Substitutions in an antibody Fv modelled against an anti-sigma factor antagonist

The starting design is an antibody Fv whose VH and VL loops sit against a largely helical surface of the target, an anti-sigma factor antagonist from Bacteroidota. All structures and effects on binding described here come from computation, and none has been measured.

Target sequence: MAFEIRKNDKYTLVKVNTDRLDTNNAPELKSELVVINNNGEKNIVLDLSSVTYCDSSGLRSVLVANRLCEDAIGTFILCGLQPDVENLVKISMLHTVLLITDTVEEAEELLEKKENL

Starting design: VH: DVQLQESGPSLVKPSQTLSLTCSVTGDTKDALQWSWIRKFPGNRLEYMGYVLDIDFPNYNPSLKSRISITRDTSKNQYYLDLNSVTTEDTATYYCANLAKGYWGQGTLVTVSA VL: DIVLTQSPATLSVTPGNSVSLSCRASQSVGNELHWYQQKSHESPRLLIKYSSTRESGIPSRFRGRGRGTRFRLSINSVETEDFGMYFCQQFPRSPLTFGGGTKLEIK

Here is the predicted structure of the unmutated complex.
Amino acid sequence: MAFEIRKNDKYTLVKVNTDRLDTNNAPELKSELVVINNNGEKNIVLDLSSVTYCDSSGLRSVLVANRLCEDAIGTFILCGLQPDVENLVKISMLHTVLLITDTVEEAEELLEKKENL
Amino acid sequence: DVQLQESGPSLVKPSQTLSLTCSVTGDTKDALQWSWIRKFPGNRLEYMGYVLDIDFPNYNPSLKSRISITRDTSKNQYYLDLNSVTTEDTATYYCANLAKGYWGQGTLVTVSA
Amino acid sequence: DIVLTQSPATLSVTPGNSVSLSCRASQSVGNELHWYQQKSHESPRLLIKYSSTRESGIPSRFRGRGRGTRFRLSINSVETEDFGMYFCQQFPRSPLTFGGGTKLEIK
């Protein structure tokens, strides 16, 4: 299973189970995120903890997910970035666009803060 | 390498829309965020906003009601529209990719009756 | 908005001497402060990113330091090509903001 999708009452977890997020699988990830959003899910946590390599196509799919959540007045959180992927995000200045946490647990805490306000 | 060039009118009347084009040449494969910045008389720089490669803009809140940044991927061009200009909008306008450090040469736009 | 205050506004120096330019942020920006050079009739040029990391091709006489709210750009043994405007810029806080600049000119 290239992507693991788990829904709960507060958000949908999407985990990329492959070690790469690139031109070969970014379109499929984008399609899954669109389906999740069309089903009414407005809060998404994307877990890249298994991903050791990402390119600009992968980053574009991440940005689409962020846009879908923003348009739905929800929250997108990216988590689990390994060093090479984190560096790509930073040198592209996308850390100023994205909410990023180290772990899924931290993402859950952030979501709870936003909903309790 | 990547080169950016601003083009558009050098004189715009108050209440009109200022429209500028940024033409980009070279390899932009890994350039995901394109910005407009302006420099006022007196050397004050203001970040105006950006558009992402996925056609998703973000604007400085001070300009949000008046600004539009868009792109045409077939022409490799990025556009700035600033509505309802006043003399306070007189500035040199730059397009840039801040992550890569790419800047255009800038174009002076004067807003005057 | 985060206000970046640069001082001095103008700095006159004889080539060969060293200078230090200041940038203060109204709130902490961590290390996410960057330095640009702009010479007359040229576009801005990125010199230092993340407070202290020189961009590729930037001479070692340029050095950045600082964290939080206080930052400095040092130029050791100023060369004639170094004269122009210097700007600091922060980007972890929306909107992105620039300092007012320091003009480095020949004495």
């Amino acid at each position: 299973m290239a992507f693991e999708i788990r829904k709960n009452d507060k958000y949908t977890l999407v985990k990329v189970n492959t070690d790469r997020l690139d031109t070969n699988n970014a379109p499929e990830l984008k399609s899954e995120l669109v389906v999740i959003n069309n089903n009414g899910e407005k809060n998404i946590v994307l877990d890249l903890s298994s991903v050791t390599y990402c390119d600009s196509s992968g980053l574009r799919s991440v940005l689409v997910a962020n846009r879908l959540c923003e348009d739905a007045i929800g929250t997108f959180i990216l988590c689990g970035l390994q060093p090479d992927v984190e560096n790509l995000v930073k040198i592209s200045m996308l850390h100023t666009v994205l909410l990023i946490t180290d772990t899924v647990e931290e993402a859950e805490e952030l979501l709870e803060k936003k909903e309790n306000l | 390498d990547v080169q950016l060039q601003e083009s558009g009118p050098s004189l715009v009347k108050p209440s009109q829309t200022l429209s500028l084009t940024c033409s980009v040449t070279g390899d932009t494969k890994d350039a995901l965020q394109w910005s407009w910045i302006r420099k006022f008389p007196g050397n004050r720089l203001e970040y105006m906003g950006y558009v992402l490669d996925i056609d998703f803009p973000n604007y400085n809140p001070s300009l949000k009601s008046r600004i539009s940044i868009t792109r045409d991927t077939s022409k490799n061009q990025y556009y700035l529209d600033l509505n309802s200009v006043t003399t306070e909008d007189t500035a040199t306008y730059y397009c840039a990719n801040l992550a890569k450090g790419y800047w255009g040469q800038g174009t002076l736009v004067t807003v005057s009756a | 908005d985060i206000v970046l205050t640069q001082s001095p506004a103008t700095l006159s120096v004889t080539p060969g001497n060293s200078v230090s330019l200041s940038c203060r942020a109204s709130q902490s920006v961590g290390n996410e402060l960057h330095w640009y050079q702009q010479k007359s009739h040229e576009s801005p040029r990125l010199l230092i990113k993340y407070s202290s990391t020189r961009e590729s091709g930037i001479p070692s006489r340029f050095r950045g330091r600082g964290r939080g709210t206080r930052f400095r750009l040092s130029i050791n043994s100023v060369e004639t090509e170094d004269f122009g405007m210097y700007f600091c810029q922060q980007f972890p806080r929306s909107p992105l903001t620039f300092g007012g600049g320091t003009k480095l000119e020949i004495k």

Numbering is sequential along each chain and follows no antibody scheme. In CDR-H1, VH Lys29 hydrogen-bonds through its backbone to target Arg60, VH Asp30 bonds to target Ser56, and VH Leu32 lies against target Leu59 and Arg60. In CDR-H2, VH Asp53 forms a salt bridge with target Arg60, while VH Tyr50, Leu52, Ile54 and Phe56 together cover target Leu63, Val64, Glu70 and Val97. CDR-H3 meets target Ser92 and Met93. VL Glu32 hydrogen-bonds to target His95, VL Tyr50 bonds to the backbone of target Lys90, and VL Phe91 rests on target Met93 and His95. Each variant is compared with the reference, the best design up to that point.

1. VL Pro92→Asn, in CDR-L3, increases predicted affinity. The proline only grazes target Thr96, and the asparagine is similarly marginal beside target His95 and Thr96, but the whole Fv shifts. VH Asp30 loses its bond to target Ser56, and VH Leu32 moves from target Leu59 and Arg60 to Ile91. VH Gln33 now meets target Met93, whose backbone gains a hydrogen bond with VH Tyr50. Removing proline's backbone constraint may permit this new seating. The variant becomes the reference.

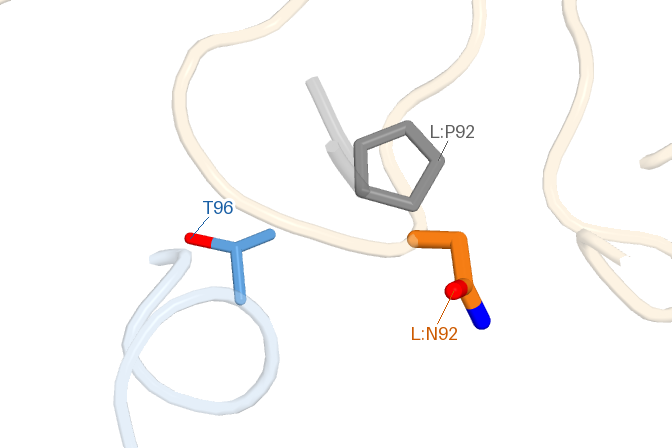
VL Pro92→Asn beside target Thr96, with the old side chain in gray, the new one in orange and the target in blue. Each close-up shows one of several predicted models, with close polar atoms joined by dashes; the discussion ignores those that don't recur across predictions.

2. With VH Leu32→Ile in CDR-H1 and VH Gly101→Leu in CDR-H3, the design is more likely to bind, by the model. The isoleucine keeps the contact with target Ile91 and adds Ser92, whereas VH position 101 has no persistent contact in either form. VH Tyr50 gains a hydrogen bond to the backbone of target Ser92, and VH Ala99 and VL Leu96 close around target Met93. A snugger fit is the likely cause, although neither substitution can be credited separately. Both are carried forward.

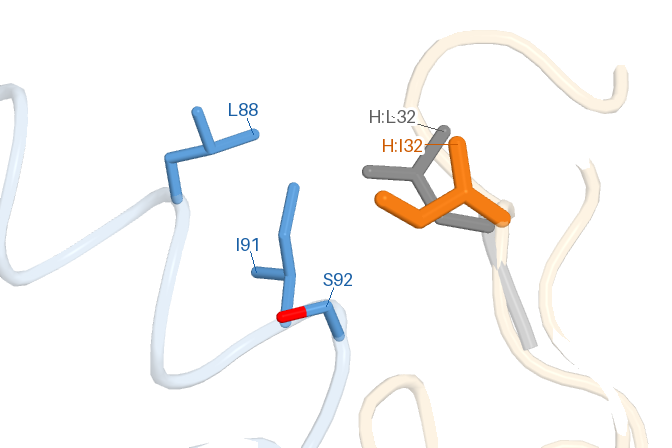
VH Leu32→Ile with target Leu88, Ile91 and Ser92.

3. VH Ile54→Val, in CDR-H2, sharply decreases predicted affinity. In the reference, the isoleucine lies along target Ser56, Leu59 and Arg60, and its backbone hydrogen-bonds to that arginine. Valine retains only the contact with target Ser56. It is just one carbon smaller, but that reach appears necessary to hold the loop against this helix. Isoleucine stays.

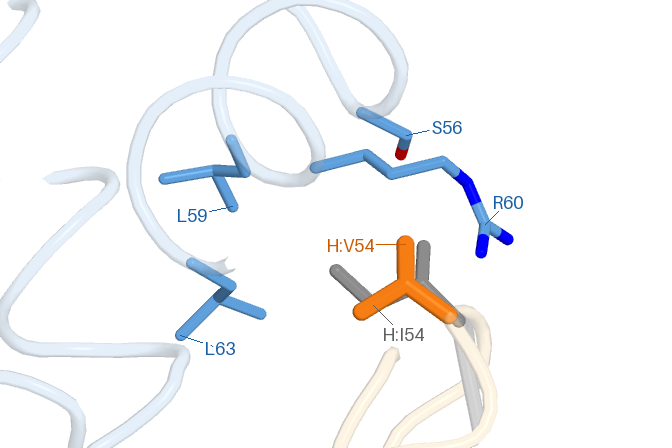
VH Ile54→Val with target Ser56, Leu59, Arg60 and Leu63.

4. VH Phe56→Trp, in the same loop, makes binding far less likely, by the model. The phenylalanine rests on a hydrophobic patch formed by target Leu63 and Leu94. The variant cannot be placed reliably, so its contacts are unknown; the larger indole may not fit where the phenyl ring does. The reference is unchanged.

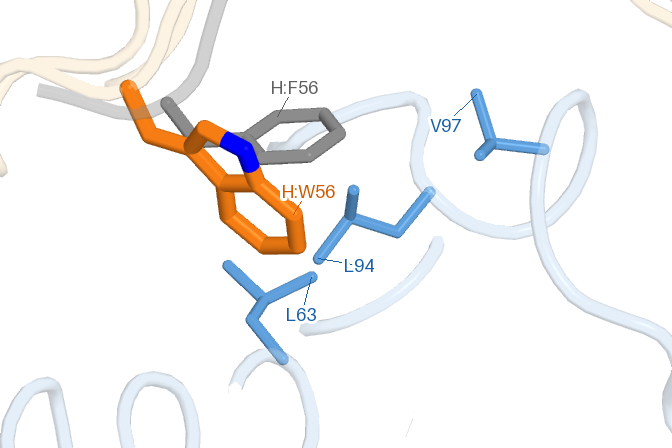
VH Phe56→Trp, with the variant laid onto the earlier design's pose, beside target Leu63, Leu94 and Val97.

5. After VL Arg93→Ile, in CDR-L3, predicted affinity decreases. The arginine hydrogen-bonds to the backbone of target His95, Thr96, Val97 and Leu98 and also lies against that valine. Isoleucine merely brushes target Thr96. A long side chain ending in hydrogen-bond donors suits exposed backbone carbonyls, and a short hydrocarbon presumably cannot replace it. Arginine is kept.

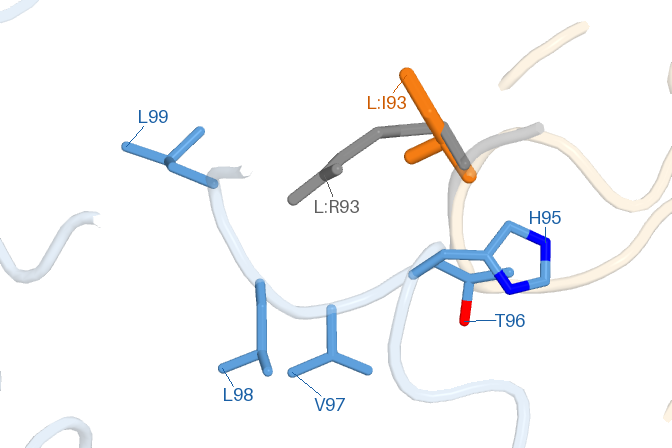
VL Arg93→Ile with the target segment from His95 to Leu99.

6. VL Val29→Ile, in CDR-L1, leaves predicted affinity essentially unchanged. Neither residue makes a lasting contact with the target, so the extra carbon probably has nothing to add to the interface. The substitution is not adopted.

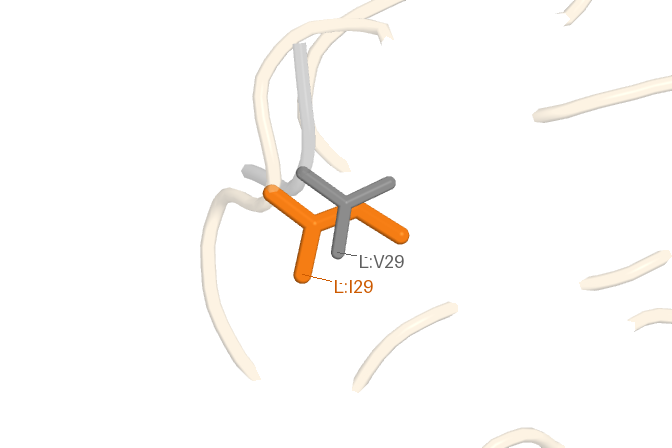
VL Val29→Ile, with no target residue near enough to be drawn.

7. The variant VL Asn92→Met, in CDR-L3, is about as likely to bind as the reference, by the model. Both side chains only skim target His95 and Thr96. That such different residues fare alike suggests the earlier gain here came from losing proline more than from acquiring an amide. Asparagine remains.

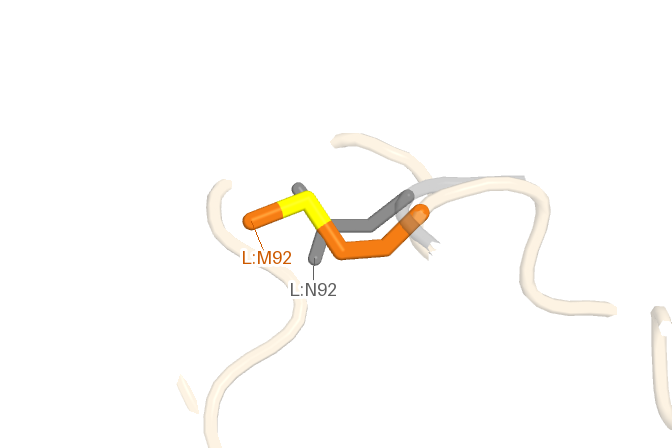
VL Asn92→Met, with no target residue within drawing range.

8. VL Phe91→Ala, also in CDR-L3, increases predicted affinity. In the reference, the phenylalanine no longer packs against the target as it did at the start. It offers only a backbone hydrogen bond to target His95, which alanine preserves. The contacts therefore do not explain the gain, though removing an unengaged ring might relieve crowding. This variant is the new reference.

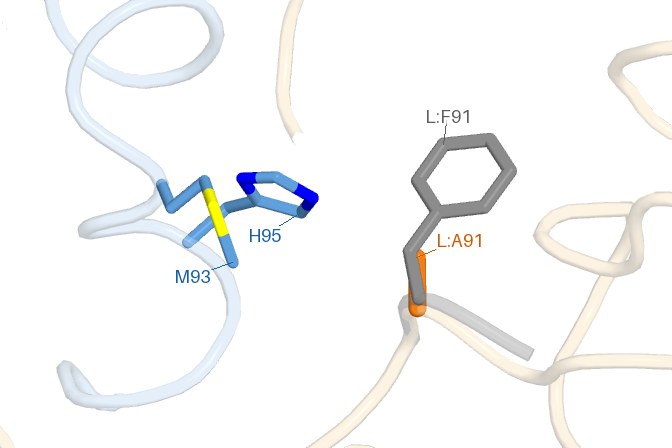
VL Phe91→Ala with target Met93 and His95.

9. Pairing VH Asp30→Asn in CDR-H1 with VH Asp53→Pro in CDR-H2 decreases predicted affinity. VH position 30 grazes target Ile91 before and after. VH Asp53 has already lost its initial salt bridge, and neither it nor the proline has a stable contact. The contacts thus offer no explanation. Proline might distort CDR-H2, or the lost negative charges might matter, but the effects cannot be separated. Both aspartates are retained.

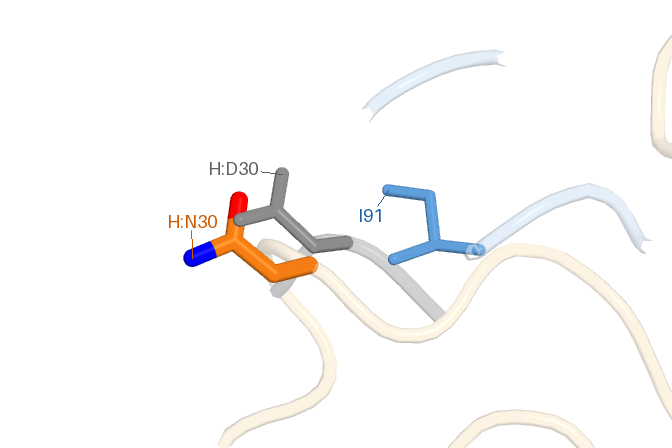
VH Asp30→Asn beside target Ile91.

10. With VH Phe56→Leu in CDR-H2 and VH Ala99→Ile in CDR-H3, the design is much less likely to bind, by the model. In the reference, the phenylalanine covers target Leu63 and Leu94, and the alanine fits against target Ile91 and Met93. No dependable arrangement emerges for the variant. Leucine may underfill the first site, isoleucine may overfill the second, or both. Neither is carried forward.

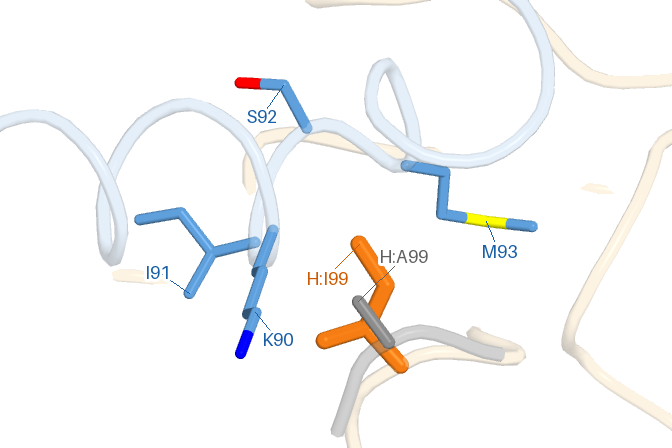
VH Ala99→Ile with target Lys90, Ile91, Ser92 and Met93.

11. VH Ile54→Met in CDR-H2, together with VL Arg93→Thr in CDR-L3, greatly decreases predicted affinity. Methionine gives up the isoleucine's packing against target Leu59 and Arg60 and the backbone bond to the latter, leaving a glancing contact with target Leu63. Threonine keeps none of VL Arg93's interactions, and VL Leu96 parts from target Thr96. Both chains appear to loosen their hold, though each substitution's share is unknown. The reference stands.

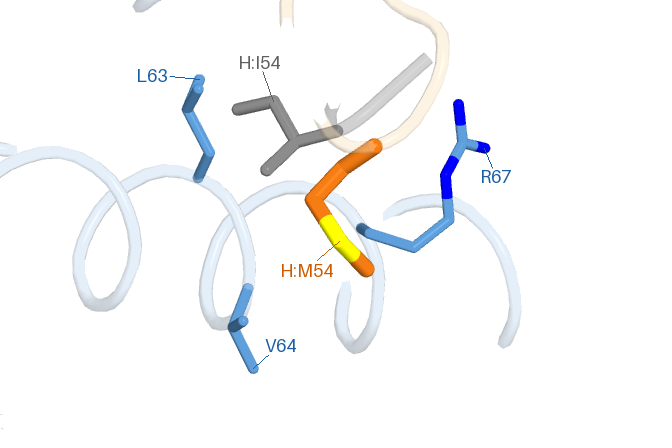
VH Ile54→Met, with the old binder laid onto the new pose, beside target Leu63, Val64 and Arg67.

12. VL Val29→Ile, now in the reference containing VL Ala91, again makes no appreciable difference to predicted affinity. This CDR-L1 position still has no sustained target contact. The backbone bond from VL Ala91 to target His95 disappears, which suggests that this bond is dispensable. Valine is retained.

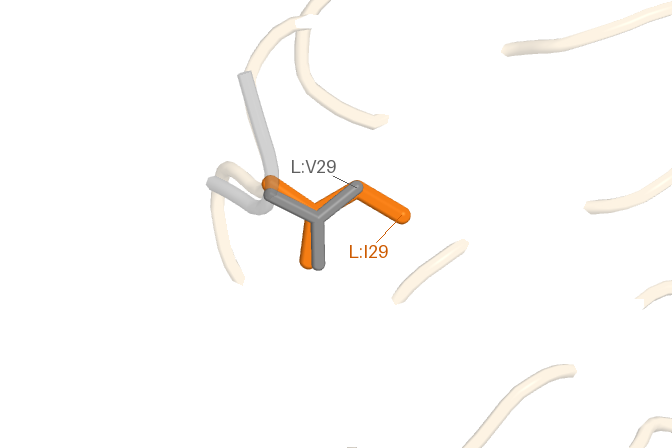
VL Val29→Ile, with no target residue close enough to appear.

13. VH Leu52→Thr, in CDR-H2, causes a large decrease in predicted affinity. Leucine sits against target Ser92 and Leu94, whereas the smaller, more polar threonine scarcely reaches the serine. Its neighbours suffer too: VH Tyr50 loses its bond to target Ser92, VH Ile54 its bond to target Arg60, and VH Phe56 its contact with target Leu94. The leucine seems to seat the whole loop, and it stays.

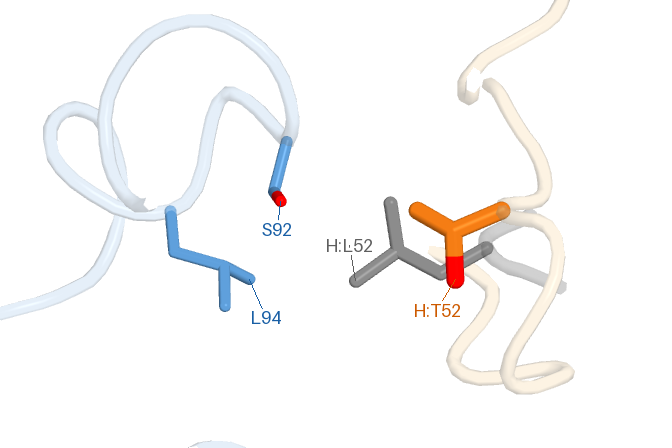
VH Leu52→Thr with target Ser92 and Leu94.

14. The variant VH Tyr50→Leu, in CDR-H2, is less likely to bind, by the model. Both residues lie against target Met93, but only tyrosine hydrogen-bonds to the backbone of target Ser92 and Met93. The loss probably reflects the missing hydroxyl, for which hydrophobic contact alone does not compensate. Tyrosine is kept.

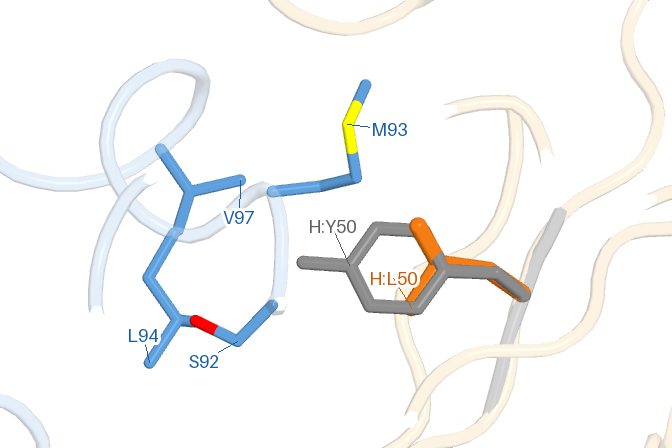
VH Tyr50→Leu with target Ser92, Met93, Leu94 and Val97.

15. With VL Ser51→Ala, in CDR-L2, predicted affinity holds roughly level. Neither residue engages the target consistently, so this hydroxyl apparently contributes little to the interface. The reference is retained.

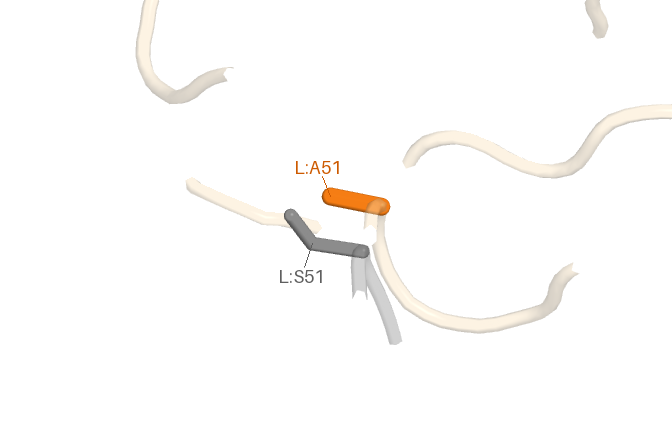
VL Ser51→Ala, with no target residue near enough to be shown.

The best design overall is variant 8, which carries VH Leu32→Ile, VH Gly101→Leu, VL Phe91→Ala and VL Pro92→Asn. Its predicted affinity is far higher than that of the starting design, and its interface is modelled with confidence.

Final design: VH: DVQLQESGPSLVKPSQTLSLTCSVTGDTKDAIQWSWIRKFPGNRLEYMGYVLDIDFPNYNPSLKSRISITRDTSKNQYYLDLNSVTTEDTATYYCANLAKLYWGQGTLVTVSA VL: DIVLTQSPATLSVTPGNSVSLSCRASQSVGNELHWYQQKSHESPRLLIKYSSTRESGIPSRFRGRGRGTRFRLSINSVETEDFGMYFCQQANRSPLTFGGGTKLEIK

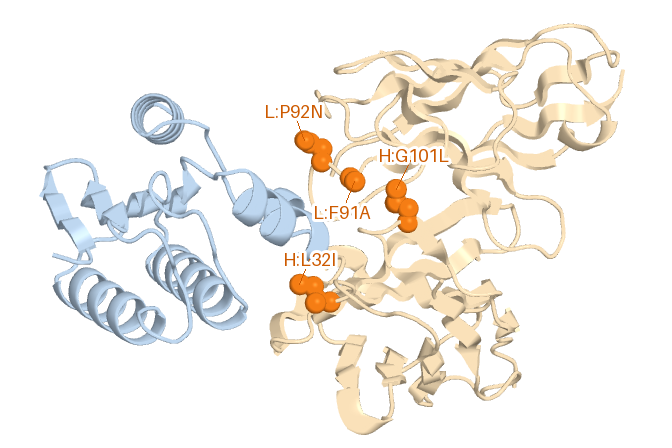
The final complex, with the target in pale blue, the binder in pale orange and side chains that differ from the start as orange spheres.

The predictions favor a binder that encloses the target segment from Ile91 to Leu98, especially Met93, while holding the target helix bearing Leu59, Arg60 and Leu63. CDR-H2 carries much of this interface through closely sized hydrophobic side chains: VH Leu52, Ile54 and Phe56. Exposed target backbone is best met by long hydrogen-bond donors, namely VH Tyr50 and VL Arg93. VH Ile32, Gln33, Leu98 and Ala99, with VL Ser94 and Leu96, complete the surface. In CDR-L3, alanine is favored over phenylalanine at VL position 91, and asparagine or methionine over proline at VL position 92. The changes to avoid, by the model, are shortening VH Leu52 or Ile54, enlarging VH Phe56, and replacing VH Tyr50 or VL Arg93 with purely aliphatic side chains.